Side-chain recognition between a minibinder and a Fusobacterium AAA family ATPase

The site on this AAA family ATPase from Fusobacterium posed a mixed chemical problem: a glycine-rich loop, a cluster of carboxylates and a stretch of aromatic and aliphatic side chains all had to be accommodated by one small protein.

The target sequence was: MLINPYTPGAGMLPEYLAGRDKIIDEAKASIDSLILGYPRRPIIYYGLRGVGKTVLLTYLKNYADSKQVITFNFEIKEKDSFIKDLIAYTNQVIISLSKIEQIKYLFDSVKQSLMNLSLTYSVGEESISIEKKISMGTFEHNFVDLMVNLGKLAREAKRTIVIFLDEIQYAKQDELEGLITAQHKINQEKLPITIIGAGLPRVLVTMSESKTYAERMFLFQPIDSLKYEDVVKAIVNPGKAFNIKYTEEALEEIYNITGGYPFFIQLFCYLISEKYQDITLDIVKENKKVFLEELDKSFFKVRFNKCTKKEQEFMFAMSDCDRLPCTMANVANILGKPLKNISPVRGSLIRKNIIYPTRYGEIDFTVPQFKEFLQRIK

The starting binder, 66 residues in three helices, was: SLSKLSLFSQAAILFLFAGGPSHNPKVRKAQKAFRKAMKAVEAGASPKEIRRLDRKAFRAYLKLMD

This is the structural model for those sequences.
Amino acid sequence: MLINPYTPGAGMLPEYLAGRDKIIDEAKASIDSLILGYPRRPIIYYGLRGVGKTVLLTYLKNYADSKQVITFNFEIKEKDSFIKDLIAYTNQVIISLSKIEQIKYLFDSVKQSLMNLSLTYSVGEESISIEKKISMGTFEHNFVDLMVNLGKLAREAKRTIVIFLDEIQYAKQDELEGLITAQHKINQEKLPITIIGAGLPRVLVTMSESKTYAERMFLFQPIDSLKYEDVVKAIVNPGKAFNIKYTEEALEEIYNITGGYPFFIQLFCYLISEKYQDITLDIVKENKKVFLEELDKSFFKVRFNKCTKKEQEFMFAMSDCDRLPCTMANVANILGKPLKNISPVRGSLIRKNIIYPTRYGEIDFTVPQFKEFLQRIK
Amino acid sequence: SLSKLSLFSQAAILFLFAGGPSHNPKVRKAQKAFRKAMKAVEAGASPKEIRRLDRKAFRAYLKLMD
């Protein structure tokens, strides 16, 4: 078997996004409506790791590009790379529109907004005085200015802009405030520009804490693990072209092992389809160990190994709680330590996006089946 | 030096390269891995080397599911 059907393909992309049909149709309708001058609320997808947020954004970007929409697709990072991507896309827009004489006056406004925003990031990284930083304006102000001017440029050019923001949970407080304020201003002026973002579940809390009206401004859509019916589609449909057959019992066991997480499904089916064409329950069970070993290397250990020893001890204590989500009191009790001693470790794990706060002070892992992984390596 | 693209490489290229440029590092890394696999096929690399590059490209693509 030289070709593995569980890789991406143009005709296979809807099946890889099985169970996302309604979400995709709503996003396409939002993009189409924006093109027609009837903007809808910007969309923020949120979900645990392994649910396919980046592949969803990439699919929607491809759709928007096919409609001649000007698209930006980049990732928010803990450090300053966000602005570099904005510079690159903004310059590309200016170049692509440079022949339209009637809008040349907007190019200077966009370039100035971009320069001011770039200086905000440069100031954050060097020894520029606090007095000078104050005089240069805030990230929020300069980002809003850039977004509004890009929207005006797009409107005059009779074009539409969609910005696809991945990993939005890494945005700093002032960046989140800028996104919210920019969207508010964009809505007021009905500019042909919108944001489609994706991130981990803590983005809900962080954005509502930034501005009280954020919940009304954005459509927050959960992206969950797939239900069994959609898991069957995600497995069977790609395999049809390559004559790969699964028994019903095999499909049920793959669902039980993967929990319906697309990352896990794709990895497992990739591994077994390299060796087998008639997939039975016994084959699935025989290959579970190889799957878990590969999953540990590619998904779990990458994150575990970024943590300090104290952070790892905290995570093991979480895995020993009666249930997840758990409380800080549960973790403190298991470790035999006062809350004050473990509170900084909780903060560090949240910043690393290994855990997230749920409601009422509980915590859970961002990584599905991480408890089971931790129990395997104890 | 003329080579056939695998269906794996063709499928990945169709999806990852269907739109305009991306500055998403997960997307760019996957694109780079598939370009490397395609170049190896064009250069007449051994089936073992092509399989190695195919697996590497798959792992880069899997990050989009993350």

All structures were predicted, and every verdict on binding was computed from them rather than measured. Each round altered the parent sequence, meaning the best design up to that point.

Round 1. When introduced into helix 3, M65Y was predicted to impair binding severely. The binder's Met65 had lain against target Tyr16, Val55, Phe263 and Gln266, with its backbone hydrogen-bonded to that of Val51 and Gly52. The variant could not be placed reliably, perhaps because this parent sequence seated a flexible thioether more easily than a rigid ring.

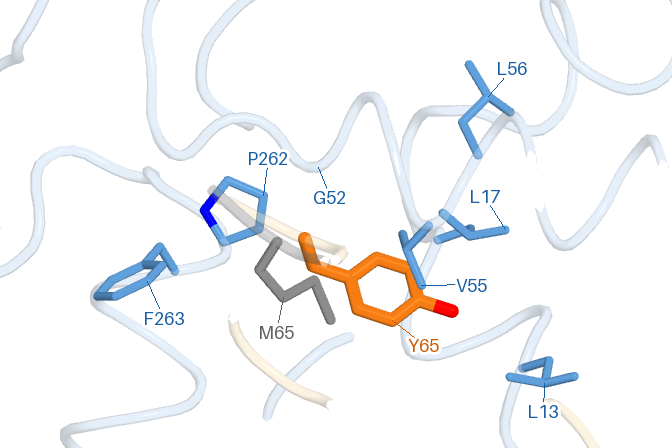
M65Y is overlaid on the parent's pose, with the old side chain gray, the new one orange, and target residues including Val55, Pro262 and Phe263 blue. Only one of the repeated predictions is pictured each time, with dashes for its possible hydrogen bonds; some don't hold up in repeat predictions, and the text doesn't count them.

Round 2. The L7V mutant looked, in the prediction, like a long step backward. Leu7, in binder helix 1, had touched target Ile3 and Phe242. The shorter, branched valine may have fitted that hydrophobic patch poorly, although no dependable model of the complex emerged to show it.

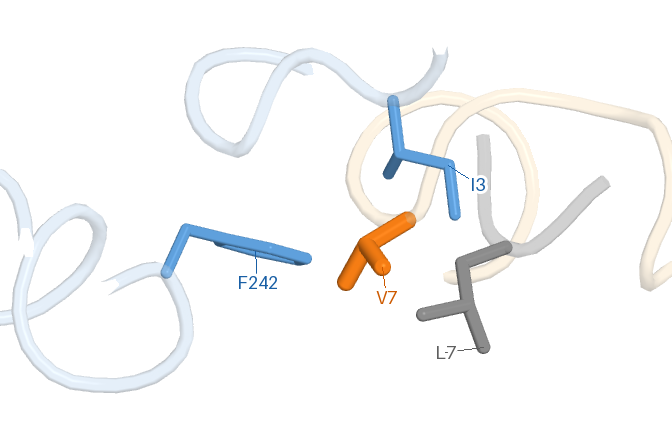
L7V is overlaid on the parent's pose beside target Ile3 and Phe242.

Round 3. The L7A variant's predicted affinity sank far below that of the parent sequence. Alanine favors helices, so the likelier cause was the loss of nonpolar surface against target Ile3 and Phe242. The binding geometry was again uncertain.

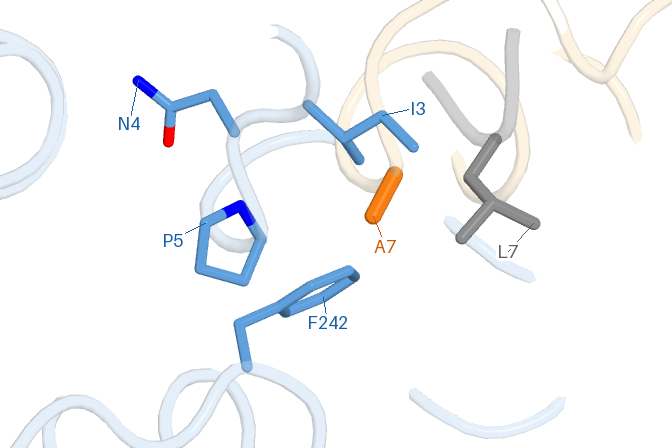
L7A is overlaid on the parent's pose near target Ile3, Pro5 and Phe242.

Round 4. The next change, L7P, badly hurt modelled binding. Proline removed both a backbone NH and the leucine side chain that had met target Ile3 and Phe242, and no clear binding mode remained. In this parent sequence, the interface appeared to depend on that leucine.

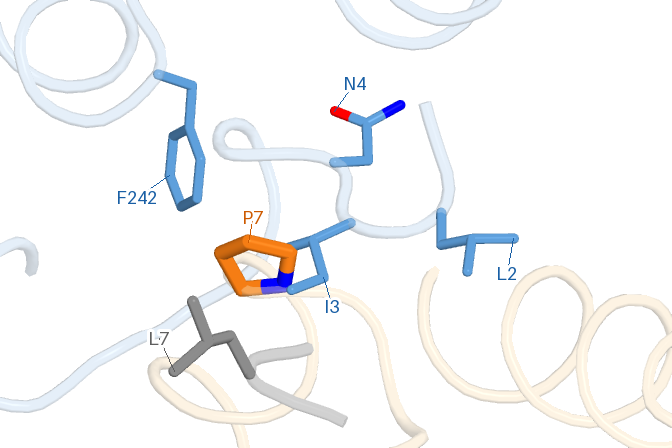
L7P is overlaid on the parent's pose near target Ile3, Asn4 and Phe242.

Round 5. For the binder carrying A11N, predicted association was favored over the parent sequence, and the change was kept. In helix 1, Ala11 had touched target Gly9, whereas Asn11 reached Met12. Binder Phe8 also moved from target Thr7 to Cys269 and Tyr270, and binder Arg55 gained contact with Tyr270, while binder Pro21 and Phe58 lost contacts with target Tyr89 and Leu267, respectively. The larger, polar side chain seemed to have reseated the binder.

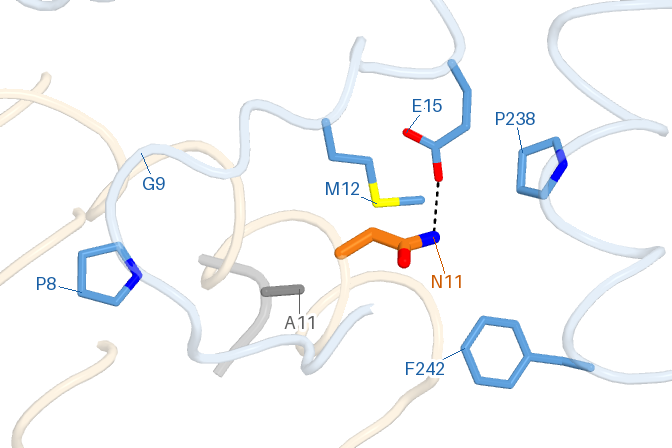
A11N is shown with target Gly9, Met12, Glu15 and Phe242.

Round 6. Introduced into the new parent sequence, L7P improved predicted binding and was carried forward. Leu7 by now touched only target Phe242, as did Pro7, so the contacts did not explain the gain. Asn11 alone distinguished this variant from that of round 4, suggesting that the reseated helix had different needs at position 7.

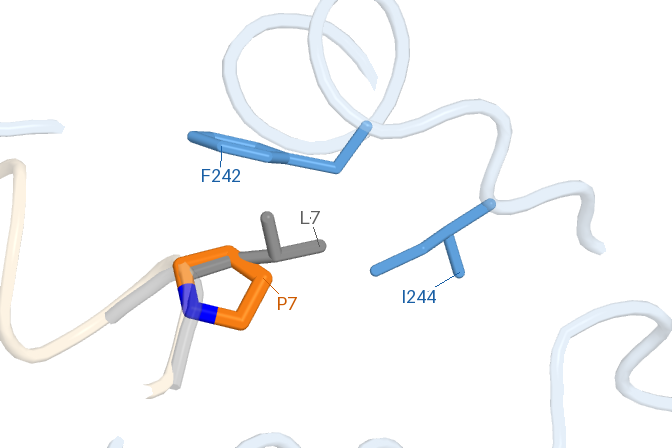
L7P is shown with target Phe242 and Ile244.

Round 7. The K26N/D66W mutant looked like a step backward in the model and was dropped. Lys26, in binder helix 2, had touched target Thr54 and formed salt bridges with Glu75, Asp166 and Glu167; asparagine offered only a hydrogen bond to Glu75. At the binder's C-terminus, Trp66 added contacts with target Arg49, Phe300 and Val367 but gave up the aspartate's salt bridge to Arg303. Lost charge pairing plausibly outweighed the added packing, though neither change was tested alone.

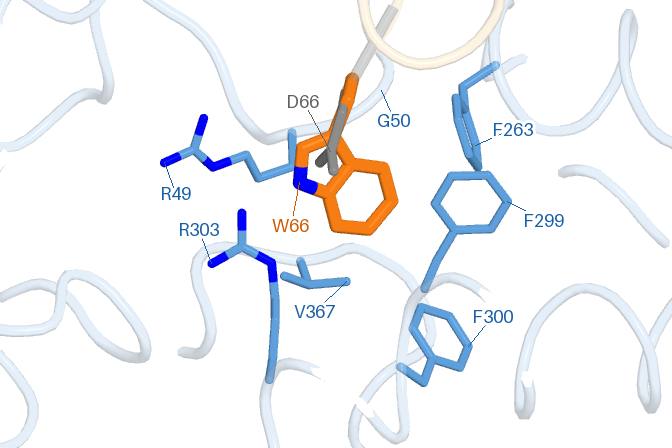
D66W is shown with target Arg49, Phe263, Phe299 and Arg303.

Round 8. The D54P/R55E variant's computed affinity fell far below that of the parent sequence. In helix 3, Asp54 had hydrogen-bonded to target Tyr270, while Arg55 had rested on that tyrosine and paired with target Glu274. The variant found no trustworthy placement. Proline may have distorted the helix, glutamate may have repelled Glu274, or both.

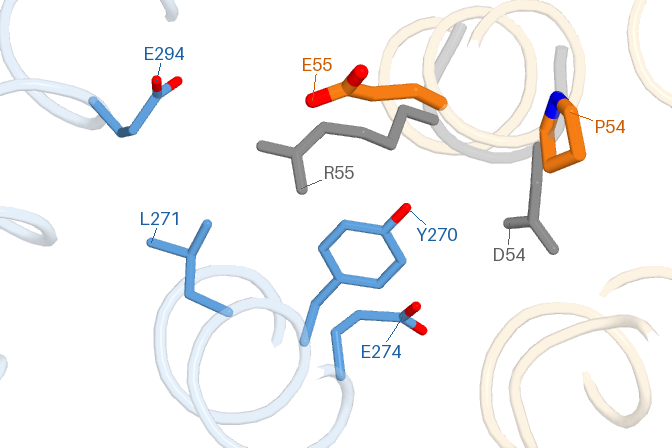
D54P/R55E is shown with target Tyr270, Leu271, Glu274 and Glu294.

Round 9. M65Y, now made alongside Pro7 and Asn11, helped predicted binding and was retained. Tyr65 preserved the methionine's contacts with target Tyr16, Phe263 and Gln266 and added Val55 and Pro262, although its backbone bonded only to Gly52, losing Gly50 and Val51. The ring apparently filled the pocket better, but the contrast with round 1 implied that this depended on the changes in helix 1.

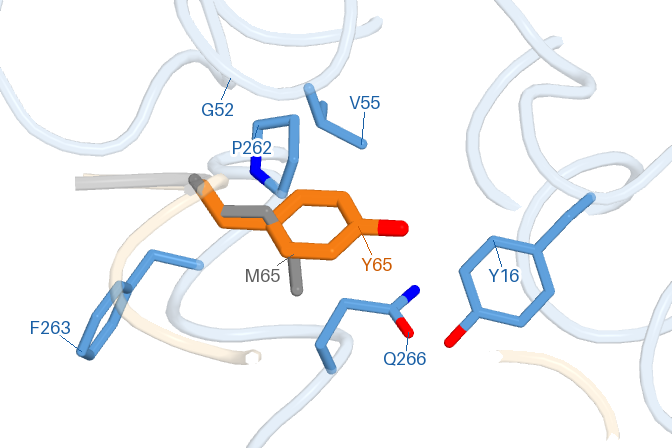
M65Y is shown with target Tyr16, Val55, Pro262 and Phe263.

Round 10. For the binder carrying N11L, modelled association was strongly disfavored relative to the parent sequence. Asn11 had come to lie against target Tyr16 and Phe242, neighbors that might have suited leucine, yet no reliable complex was predicted. These contacts left the loss unexplained, though the amide's polarity or flat shape may have mattered.

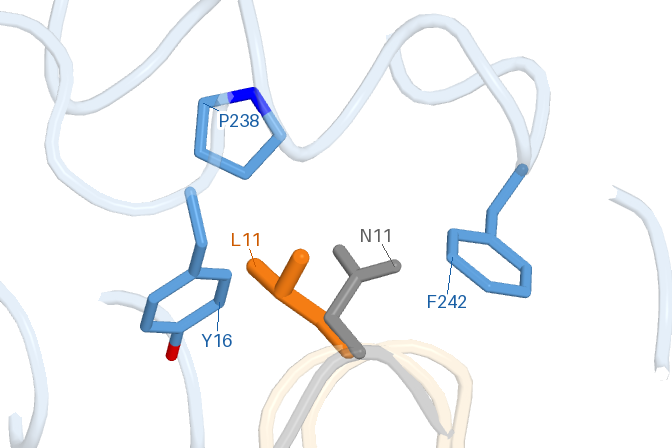
N11L is overlaid on the parent's pose near target Tyr16, Pro238 and Phe242.

Round 11. When introduced together, F8L/R59F improved predicted binding, and both changes were kept. In helix 1, Leu8 held the contacts with target Cys269 and Tyr270 but no longer reached Ser273. In helix 3, Phe59 exchanged a salt bridge to target Glu294 for packing against Leu267, Tyr270 and Ser298, while binder Arg55 took over Glu294. Covering more nonpolar surface with that charge still paired may have helped, but neither change could be credited separately.

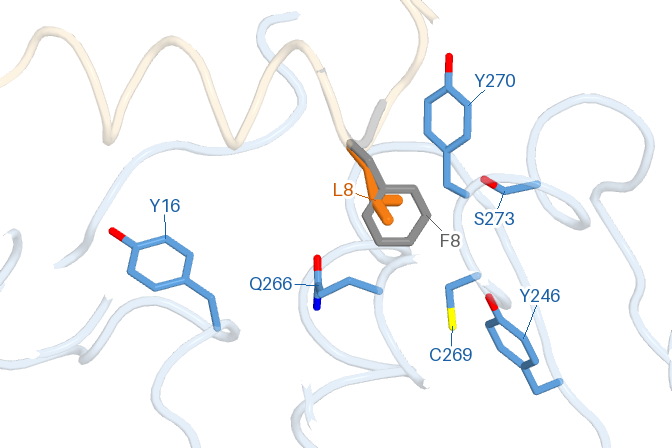
F8L is shown with target Cys269, Tyr270 and Ser273.

Round 12. The Y65E mutant looked like a major setback in the prediction. The binder's tyrosine had been enclosed by target Tyr16, Gly52, Val55, Pro262, Phe263 and Gln266. Glutamate yielded no convincing binding mode, probably because it removed the ring and brought a charge into a largely nonpolar pocket.

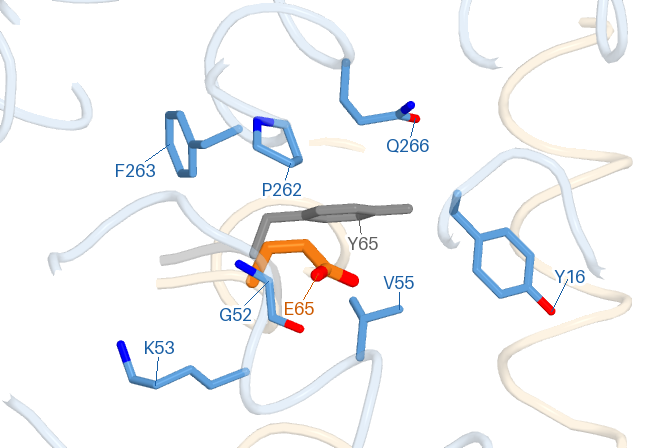
Y65E is overlaid on the parent's pose near target Tyr16, Val55 and Phe263.

Round 13. The L64R variant's expected affinity dropped far below that of the parent sequence. Leu64, near the end of helix 3, had met target Thr54 and Val55 through both packing and backbone hydrogen bonds. The variant's placement was uncertain, and a long, charged side chain presumably disturbed this close fit.

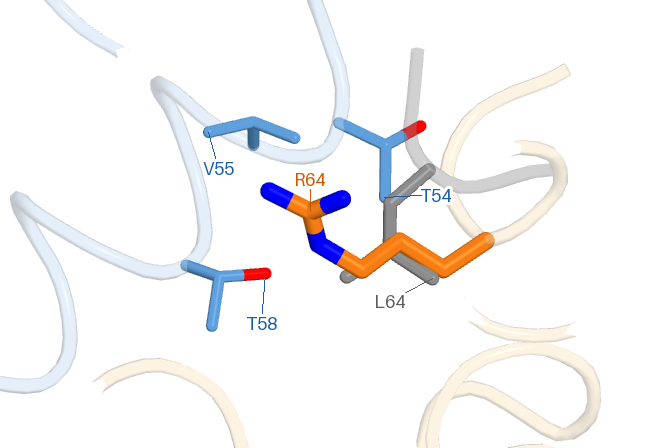
L64R is overlaid on the parent's pose beside target Thr54, Val55 and Thr58.

Round 14. H23M, in the loop after helix 1, left predicted binding about the same and was not adopted. Methionine preserved the binder's backbone hydrogen bonds to target Asn73 and Tyr89, but replaced the histidine's hydrogen bond to Asp85 with packing against Asp85 and Ala88. Either the exchange was even or the backbone mattered more than the side chain.

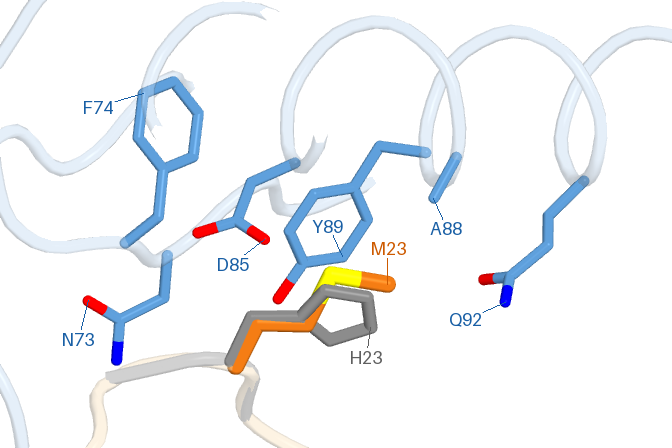
H23M is shown with target Asn73, Asp85, Ala88 and Tyr89.

Round 15. For the binder carrying L64H, computed association was heavily disfavored, and the parent sequence stood. As with arginine, no dependable arrangement was found. The polar imidazole was probably a poor substitute for leucine's aliphatic surface against target Thr54 and Val55.

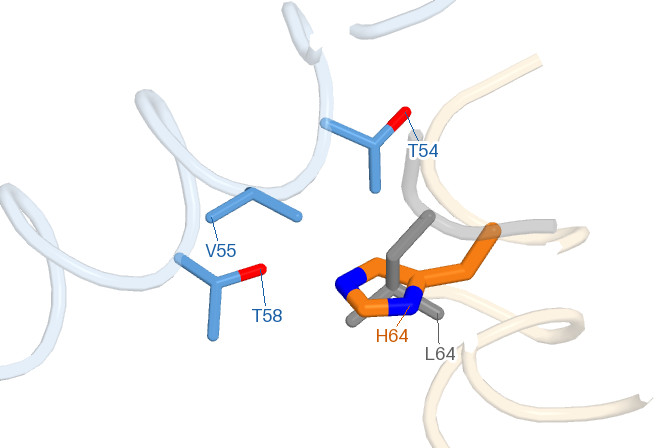
L64H is overlaid on the parent's pose beside target Thr54, Val55 and Thr58.

The best design overall carried L7P/F8L/A11N/R59F/M65Y. Its interface was modelled with confidence, and its predicted binding was far better than that of the starting binder.

Its sequence was: SLSKLSPLSQNAILFLFAGGPSHNPKVRKAQKAFRKAMKAVEAGASPKEIRRLDRKAFFAYLKLYD

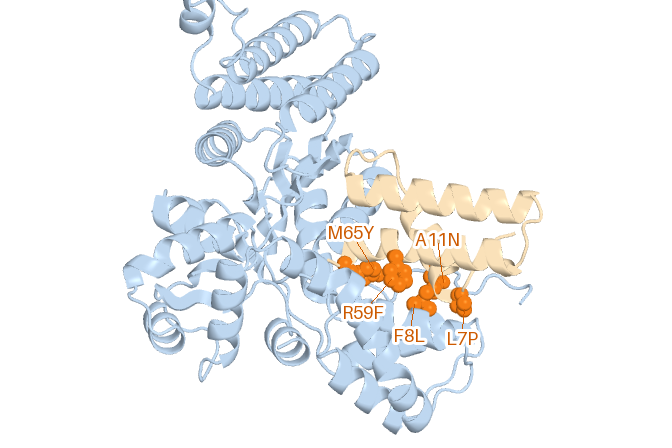
The final complex is shown with the target pale blue, the binder pale orange, and side chains that differ from the start as orange spheres.

Against this target, the predictions favored a binder whose third helix ended in hydrophobic anchors: Leu64 against target Thr54 and Val55, and Tyr65 among target Tyr16, Pro262 and Phe263, both secured by backbone hydrogen bonds. In helix 1 they favored asparagine over alanine or leucine at position 11, with Pro7 beside target Phe242. Pro7 and Tyr65 helped only in designs that already held Asn11. Binder Leu8 and Phe59 were favored as a nonpolar pair around target Tyr270, while position 23 accepted histidine or methionine.

On the less direct evidence of paired changes, the predictions also favored keeping complementary polar groups: binder Lys26 at the target's carboxylate cluster, Asp54 and Arg55 at target Tyr270 and Glu274, and Asp66 at target Arg303. They argued against arginine or histidine at binder position 64, glutamate at 65, and proline at 54 combined with charge reversal at 55.